Biochemist: This site asks one small binder to do three chemical jobs. An exposed strand offers backbone for pairing but carries arginines, a greasy patch wants to be covered, and nearby helices show serine and aspartate. The target is an EthD domain-containing protein from a Chloroflexota bacterium, and the binder is a 93-residue minibinder. Everything we discuss, structures and outcomes alike, is computed; nothing has been measured, and whether any design really binds is unknown.
Target sequence: MLAYVFWHWPSSNVEAGEYDHLLRRFHAALGDAAPPGFRGSVVFRVAGNAPWLGGTPAYADWYLVDGSAALDPLNVAAVSGACQAPHDQVARAADKGVGSLLALRGERADIAAARLSTWLAKPKGMPYDEFYAATQAVLGPARGTLWRRQMVLGPTPEFGILSAEPVPLQDAFQPLQLELSAL
Starting binder sequence: MWRLLIGDIELKFSEEEVEEAKEKVERLARSQENGSGDLSMEEYLRLFDSLIKSNGTSIEDLMKSGYSEESIVEAFKSLLRAFRIQERFFFGR

Predicted complex (target, then binder):
């Protein structure tokens, strides 16, 4: 499973409540379009500071797909038919944004319950199997999912954890925690 | 700048490099006579090899690092798909 994650924020002349409304309309229309290989989306309002967030309030859209081939029909659906007008309204209201493509590492979970995203890096020289063992040990208690940046615009550290509860991580992973509120 | 991670290997591309590669792939795909509208694995490997020269590496170097031709081609396709989404889906460039 892949997630296309889009970080964005509204233009300064757009009220946050209006932006939320436009986002809900777009994601509802996209869910109704249900392009092949699309498994749903979640919009989070993001609280906290990160180097890749260029505006306030900040948002993260998570688009879940079966694989990279599903990105093509998703792209078409999002700018077509019943999605076109809602898409264009959000796009005009947005100031800027940046995207990432992440791969799920482990079992599927419902990401809509997430309250935190914790961004972290594997220390240079640590084997990946050691890193995965250390992170896997803390996912269960936190109801967390581990995501690895696959490619394309990587403003974030290599790894992200979505979780309902805080994840206790060693300082060597350089964890950066952001609070999430699902719309 | 566009970044592509293949395991521990980080490749970096300018926006212009990715756009040029995308246009080459799309142009070649439109000219295919077999009805698939897609390139062969060998065609993808050739185009990606040309793109990654800017990073001082090659398809041969990636394969020596333990990556299959199939995984290398999937990484390249995913780069192009994500570039298309960001250019058209969110910003309308």

Biochemist: How does the starting binder sit on the target?

Structural biologist: In the model, its first strand pairs with the target strand holding R148 to L153, and its last helix lies over the target's helices. From there, each step changes the parent sequence, meaning the best design so far. The first step joins I85K and Q86E, neighbors on the binder's last helix. I85 packs against the target's Y4, L71 and N75, while Q86 rests on L153.

Biochemist: What happens when both become charged?

Structural biologist: The modelled interface deteriorates, so the parent sequence stays. The model settles on no reliable placement for K85 or E86, so new contacts can't be read. A likely factor is lysine's charge arriving beside the nonpolar L71, though the pair doesn't separate the two effects.

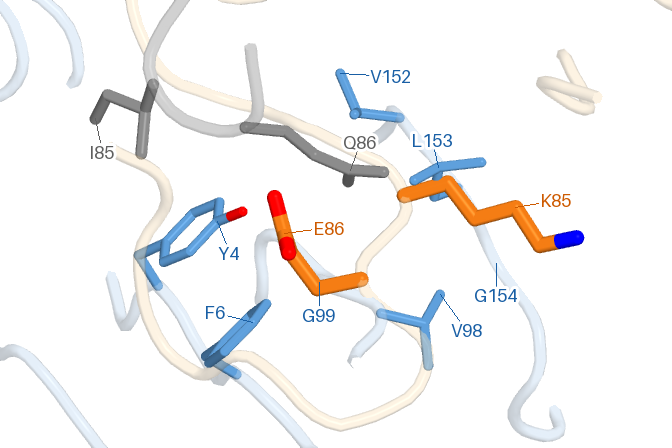
Close-up of I85K and Q86E, with old side chains gray, new ones orange and the target's Y4, F6, V98, G99, V152, L153 and G154 blue; the variant is laid onto the earlier design's pose. Here and below, any dashes link polar atoms that lie close in one sampled model; some don't hold up in repeat predictions, and the text doesn't count them.

Biochemist: Next come D8N, in a loop, and A75R, on the last helix. D8 packs against the target's Y128, and A75 has no steady contact. What follows?

Structural biologist: The modelled interface improves by a large margin, and this double variant becomes the parent sequence. N8 keeps Y128 and adds a hydrogen bond to R148, while R75 lies against Q150. The binder's unchanged R3 also gains contacts with G154, P155 and T156. The longer R75 probably helps by reaching a surface that alanine can't, but the credit remains shared.

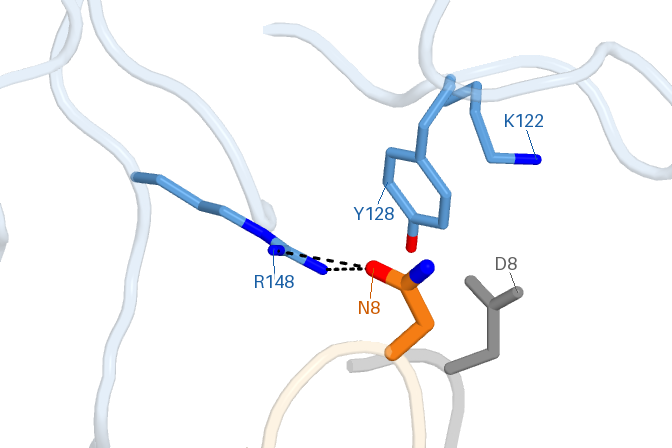
Close-up of D8N beside the target's K122, Y128 and R148.

Biochemist: R3 is on the first strand. Its backbone pairs with V152, and its side chain packs on V152 and P155 and hydrogen-bonds to the backbone of G154 and T156, despite the like charge of R149 nearby. What does R3Y do?

Structural biologist: The modelled interface deteriorates, and the parent sequence is kept. Y3 retains the backbone pairing and the V152 contact but loses the rest. Removing a charge near R149 might sound useful, yet the lost polar contacts probably cost more here.

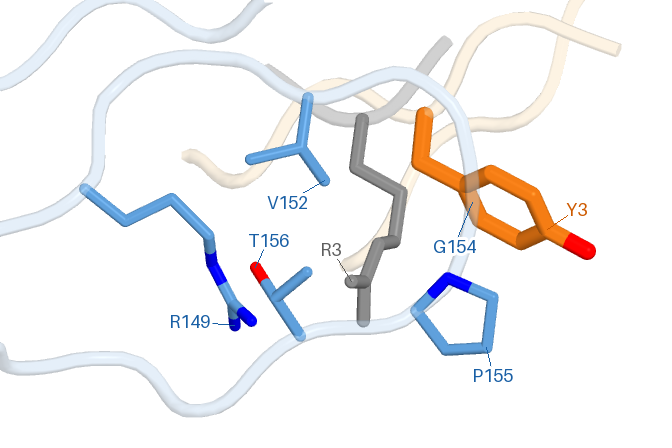
Close-up of R3Y beside the target's R149, V152, G154, P155 and T156.

Biochemist: Now L5D on the first strand, together with L79M on the last helix. L5 packs on R148, Q150 and E158 and pairs through its backbone with Q150; L79 packs on M151.

Structural biologist: The modelled interface is essentially unchanged, so the pair isn't carried forward. D5 forms a salt bridge with R149 and keeps its place at Q150, and M79 still covers M151. R3 loses its contacts with P155 and T156, which may offset the new charge pairing.

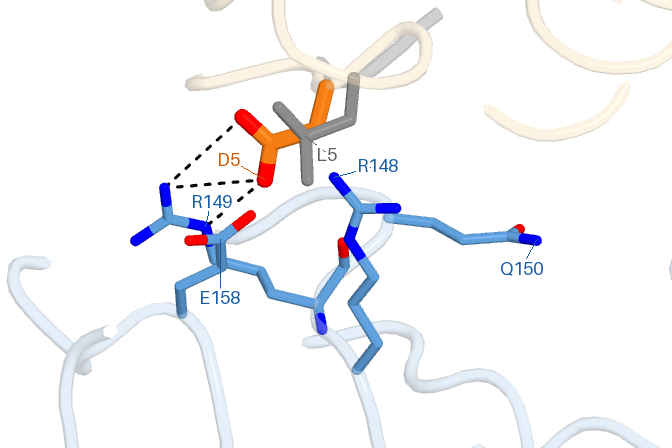
Close-up of L5D beside the target's R148, R149, Q150 and E158.

Biochemist: A82 is a small residue on the last helix, packed against M151. Does A82I cover more of that surface?

Structural biologist: The modelled interface deteriorates sharply, and the parent sequence stands. No dependable pose emerges for I82. The simplest inference is size: the space that takes alanine may not admit a bulkier side chain.

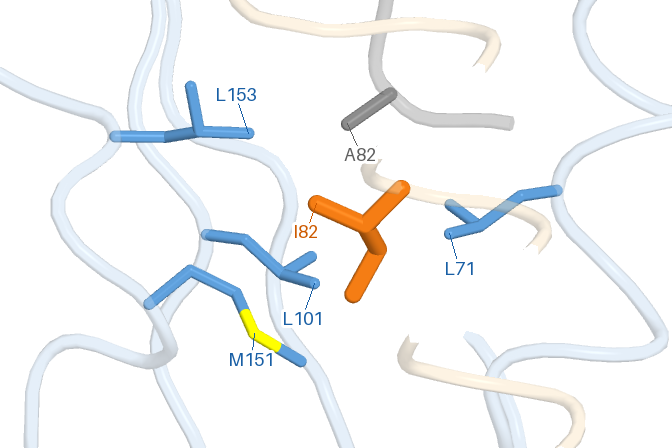
Close-up of A82I beside the target's L71, L101, M151 and L153.

Biochemist: The following step pairs L4F, on the first strand, with E10A, on the second. L4 packs on M151, and E10 makes a salt bridge with R149.

Structural biologist: The modelled interface holds level, and the parent sequence remains. F4 still packs on M151, while A10 has no steady contact. Losing the E10 salt bridge therefore brings no visible penalty in this pair, either because it matters little or because F4 compensates.

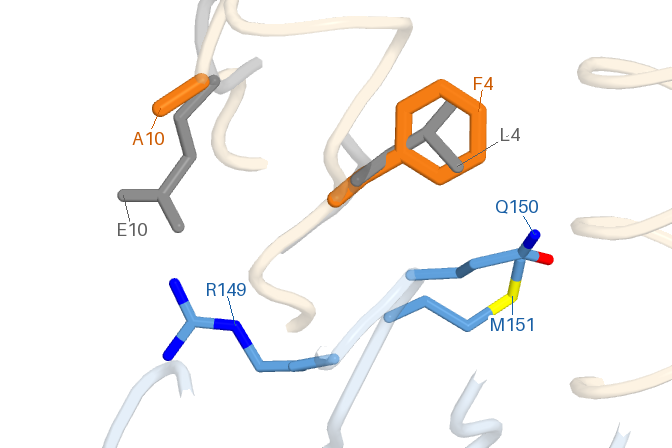
Close-up of L4F and E10A beside the target's R149, Q150 and M151.

Biochemist: What about L5D alone, with L79 left in place? The old L5 packs on R148, Q150 and E158.

Structural biologist: This time the modelled interface improves, and L5D joins the parent sequence. D5 again bridges to R149 and keeps the backbone pairing with Q150, although R3 loses its hydrogen bonds to G154 and T156. An acid facing an arginine is a sensible reason for the gain. The earlier pair didn't show it, which suggests that methionine at 79 is no help alongside D5.

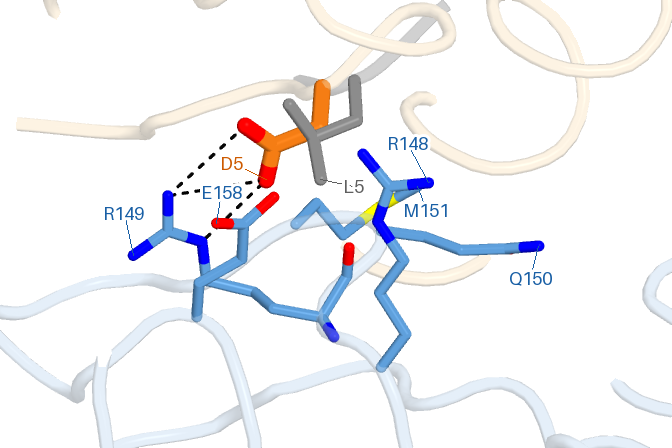
Close-up of L5D alone beside the target's R148, R149, Q150, M151 and E158.

Biochemist: Then D5N tests that charge, but it comes with R75H. D5 holds the salt bridge to R149, and R75 packs on Q150.

Structural biologist: The modelled interface deteriorates sharply, so D5 and R75 both stay. N5 can still hydrogen-bond to R149, and H75 still touches Q150, but S78 on the binder loses its hydrogen bond to the target's S68. Losing the negative charge at 5 is a plausible cause, though the histidine could contribute.

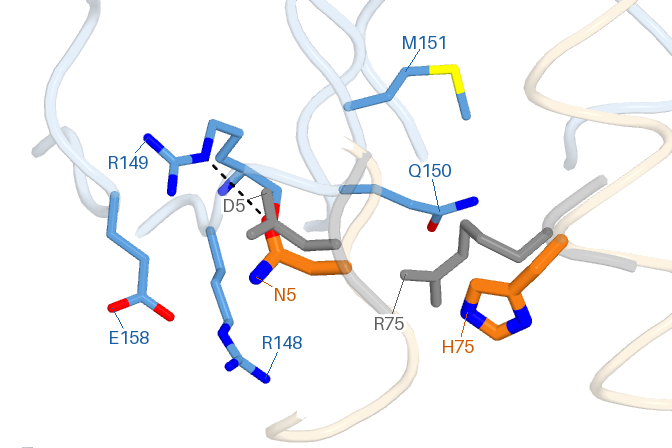
Close-up of D5N and R75H beside the target's R148, R149, Q150, M151 and E158.

Biochemist: Another pair is E10W and F89I. E10 bridges to R149, while F89, in the loop after the last helix, packs on F26, Y63 and A78, with its backbone hydrogen-bonded to H87.

Structural biologist: The modelled interface deteriorates by a wide margin, and neither substitution is carried forward. W10 packs on R149 and E158 without the salt bridge. I89 keeps A78 and the backbone bond but loses F26 and Y63; E15 and L79 also lose contacts. Trading an acid for a large aromatic beside R149 may be one cost, but the smaller I89 could be another.

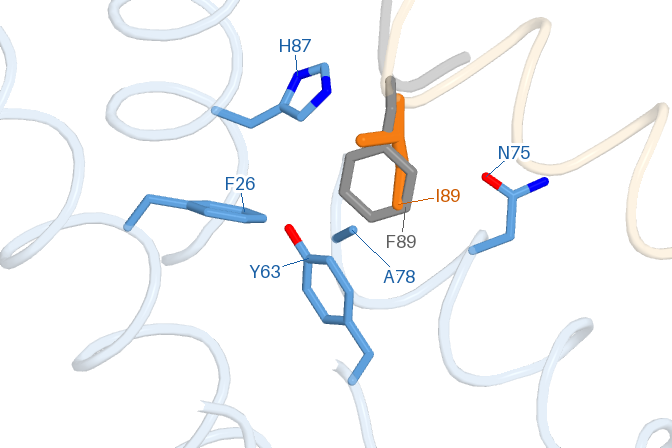
Close-up of F89I beside the target's F26, Y63, N75, A78 and H87.

Biochemist: Position 3 returns with R3T, accompanied by E23N on the first helix. In the present parent, R3 packs on V152 and P155 and sits near R149, but no longer bonds to G154 or T156. E23 touches nothing steadily.

Structural biologist: The modelled interface improves, and both substitutions enter the parent sequence. T3 keeps the backbone pairing with V152 and little else, and N23 remains without contact. Relief from the like charge near R149 may help, now that R3 has fewer polar contacts to lose than it had when tyrosine was tried. E23N can't be excluded as a contributor.

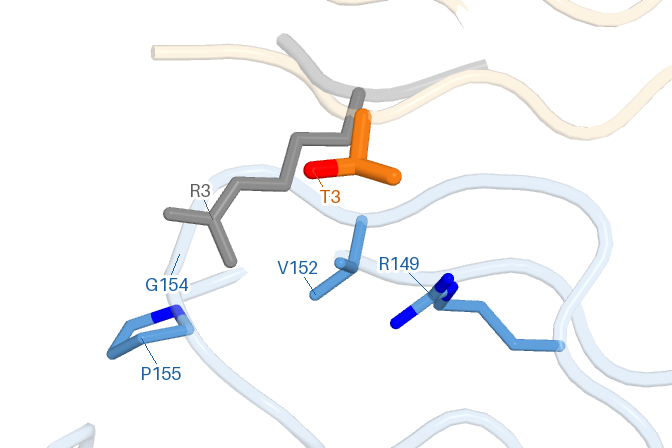
Close-up of R3T beside the target's R149, V152, G154 and P155.

Biochemist: How about E10D with F91D? E10 bridges to R149, and F91, in the final loop, has no steady contact.

Structural biologist: There is no real change in the modelled interface, so the parent sequence stays. D10 hardly reaches R149, probably because aspartate is shorter, and D91 makes no steady contact. F89 meanwhile gains V90, A91 and A94, which might balance the loss.

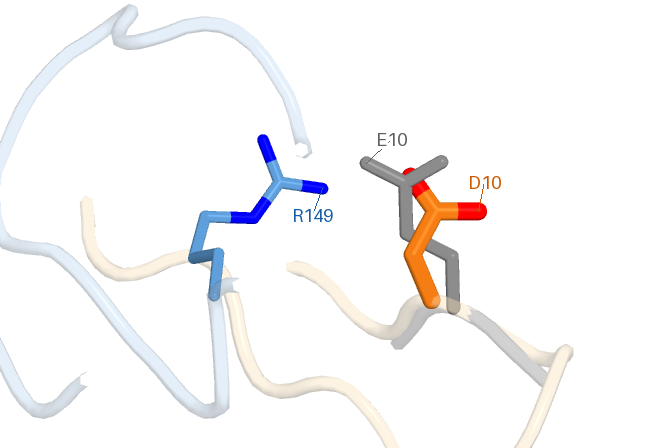
Close-up of E10D beside the target's R149.

Biochemist: R88, near the end of the last helix, shows only a backbone hydrogen bond to H87. Is R88F tolerated?

Structural biologist: The modelled interface deteriorates sharply, and R88 is retained. F88 has no trustworthy pose. The listed contacts don't explain the size of this drop, since the arginine side chain makes none with the target.

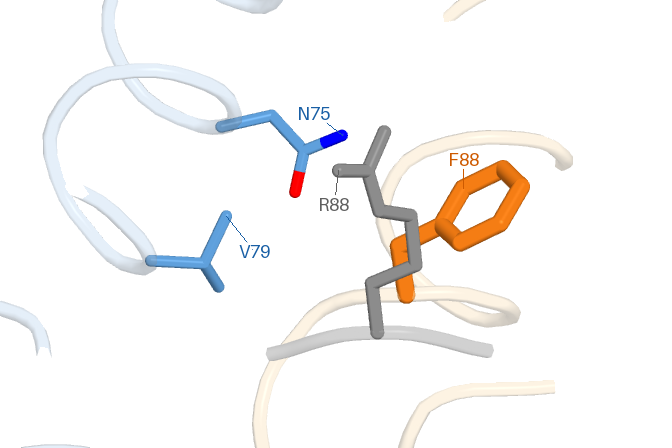
Close-up of R88F beside the target's N75 and V79.

Biochemist: Take I85H next, on its own. I85 still covers Y4, L71 and N75.

Structural biologist: The modelled interface deteriorates, and isoleucine stays. H85 keeps Y4 and hydrogen-bonds to N75 but loses L71, even as F89 picks up A91 and A94. Histidine's polarity probably suits the greasy part of this patch less well.

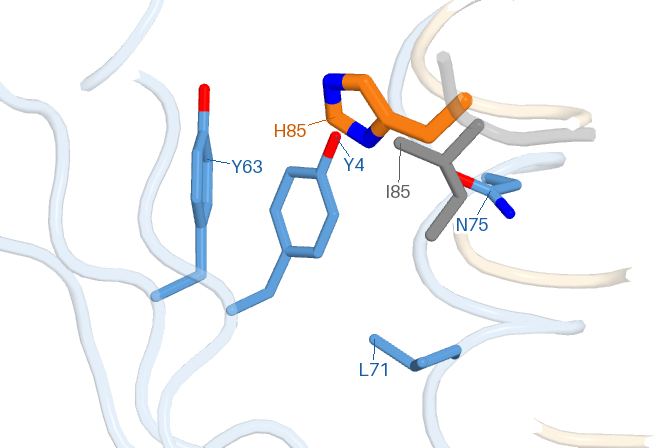
Close-up of I85H beside the target's Y4, Y63, L71 and N75.

Biochemist: And F89V alone? F89 packs on Y63 and A78 and keeps its backbone bond to H87.

Structural biologist: The modelled interface stays about where it was, so F89 is kept. V89 only grazes F6, A91 and A94. Evidently the lost aromatic contacts are not decisive here, which makes F89I a less certain culprit in the earlier pair with E10W.

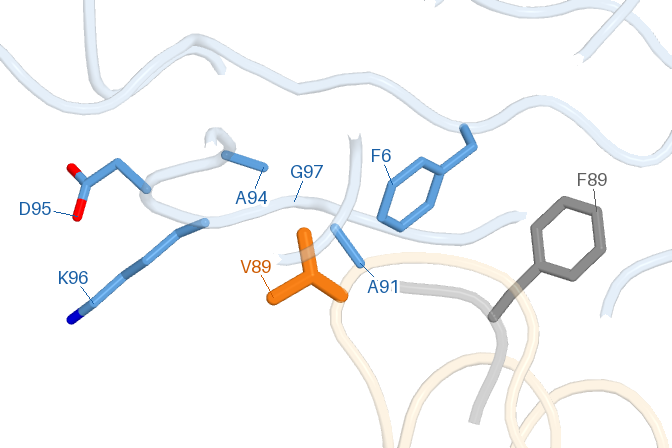
Close-up of F89V, with the old binder laid onto the new pose, beside the target's F6, A91, A94, D95, K96 and G97.

Biochemist: R93 is the binder's last residue and has no steady contact. Does R93F give it a role?

Structural biologist: The modelled interface is neither better nor worse to any clear degree, and the parent sequence remains. F93 does pack on H87 and A91, but the added contact brings no predicted benefit; perhaps the gain is too small or offset elsewhere.

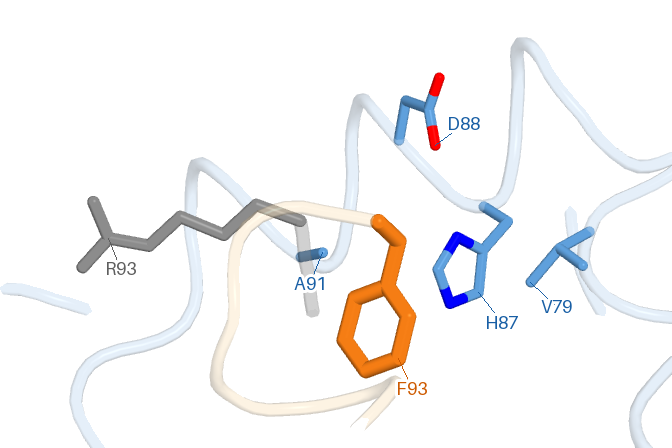
Close-up of R93F beside the target's V79, H87, D88 and A91.

Biochemist: R81, on the last helix, makes a salt bridge with D72, a hydrogen bond to S68, and packing contacts with S68, A69, L71 and D72. What does R81N leave?

Structural biologist: The modelled interface deteriorates sharply, so R81 stays. N81 touches only L71 and D72. Asparagine is shorter and uncharged, so losing the salt bridge is the likely main cost.

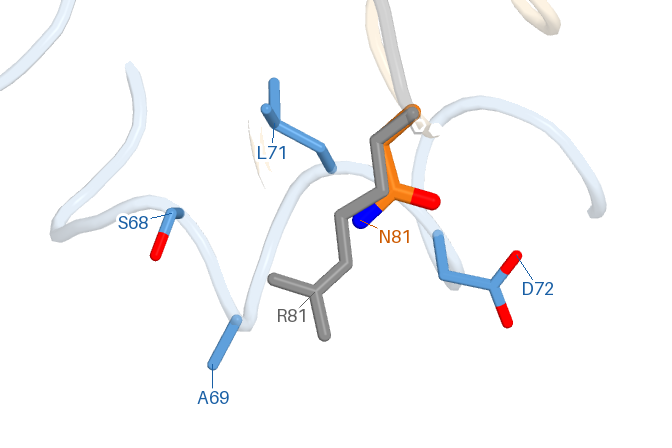
Close-up of R81N beside the target's S68, A69, L71 and D72.

Biochemist: Finally, I85K returns with F90M. I85 covers Y4, L71 and N75; F90, in the final loop, packs on F6 and V90.

Structural biologist: The modelled interface deteriorates sharply, and the pair is dropped. Neither new side chain has a reliable pose. A charge at 85 again looks unfavorable, but F90M may share the blame.

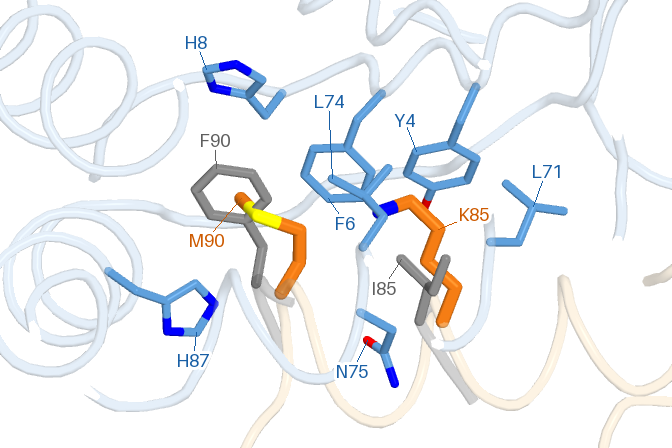
Close-up of I85K and F90M beside the target's Y4, F6, H8, L71, L74, N75 and H87.

Biochemist: Which design stands at the end?

Structural biologist: The one carrying D8N, A75R, L5D, R3T and E23N, whose modelled interface is far better than the starting binder's.
Final binder sequence: MWTLDIGNIELKFSEEEVEEAKNKVERLARSQENGSGDLSMEEYLRLFDSLIKSNGTSIEDLMKSGYSEESIVERFKSLLRAFRIQERFFFGR

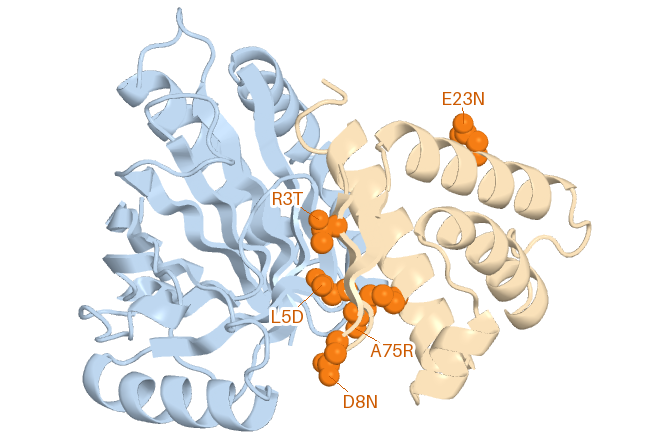
The whole final complex, with the target pale blue, the binder pale orange and the side chains that differ from the start shown as orange spheres.

Biochemist: So what does this target want from a binder?

Structural biologist: The predictions favor a first strand that pairs by backbone with Q150, V152 and G154, with an acid at 5 facing R149. At 3, small, uncharged threonine does well in the final setting, though it arrives with E23N. On the last helix, they favor arginine at 81 for D72 and S68, a nonpolar side chain at 85 for Y4 and L71, and a small one at 82 by M151.

Biochemist: And what should a designer avoid?

Structural biologist: Lysine or histidine at 85, bulk at 82, and loss of the charge at 81. Keeping R88 is also favored, without a clear contact to explain it. N8 and R75 are worth keeping as a pair, since their effects aren't separated. Position 10 looks tolerant of alanine or aspartate in the pairs tried, but tryptophan there is suspect. Position 89 accepts valine, and extra aromatic contact at 93 earns nothing. More contact isn't automatically a better predicted interface; charge and size have to match what the target presents.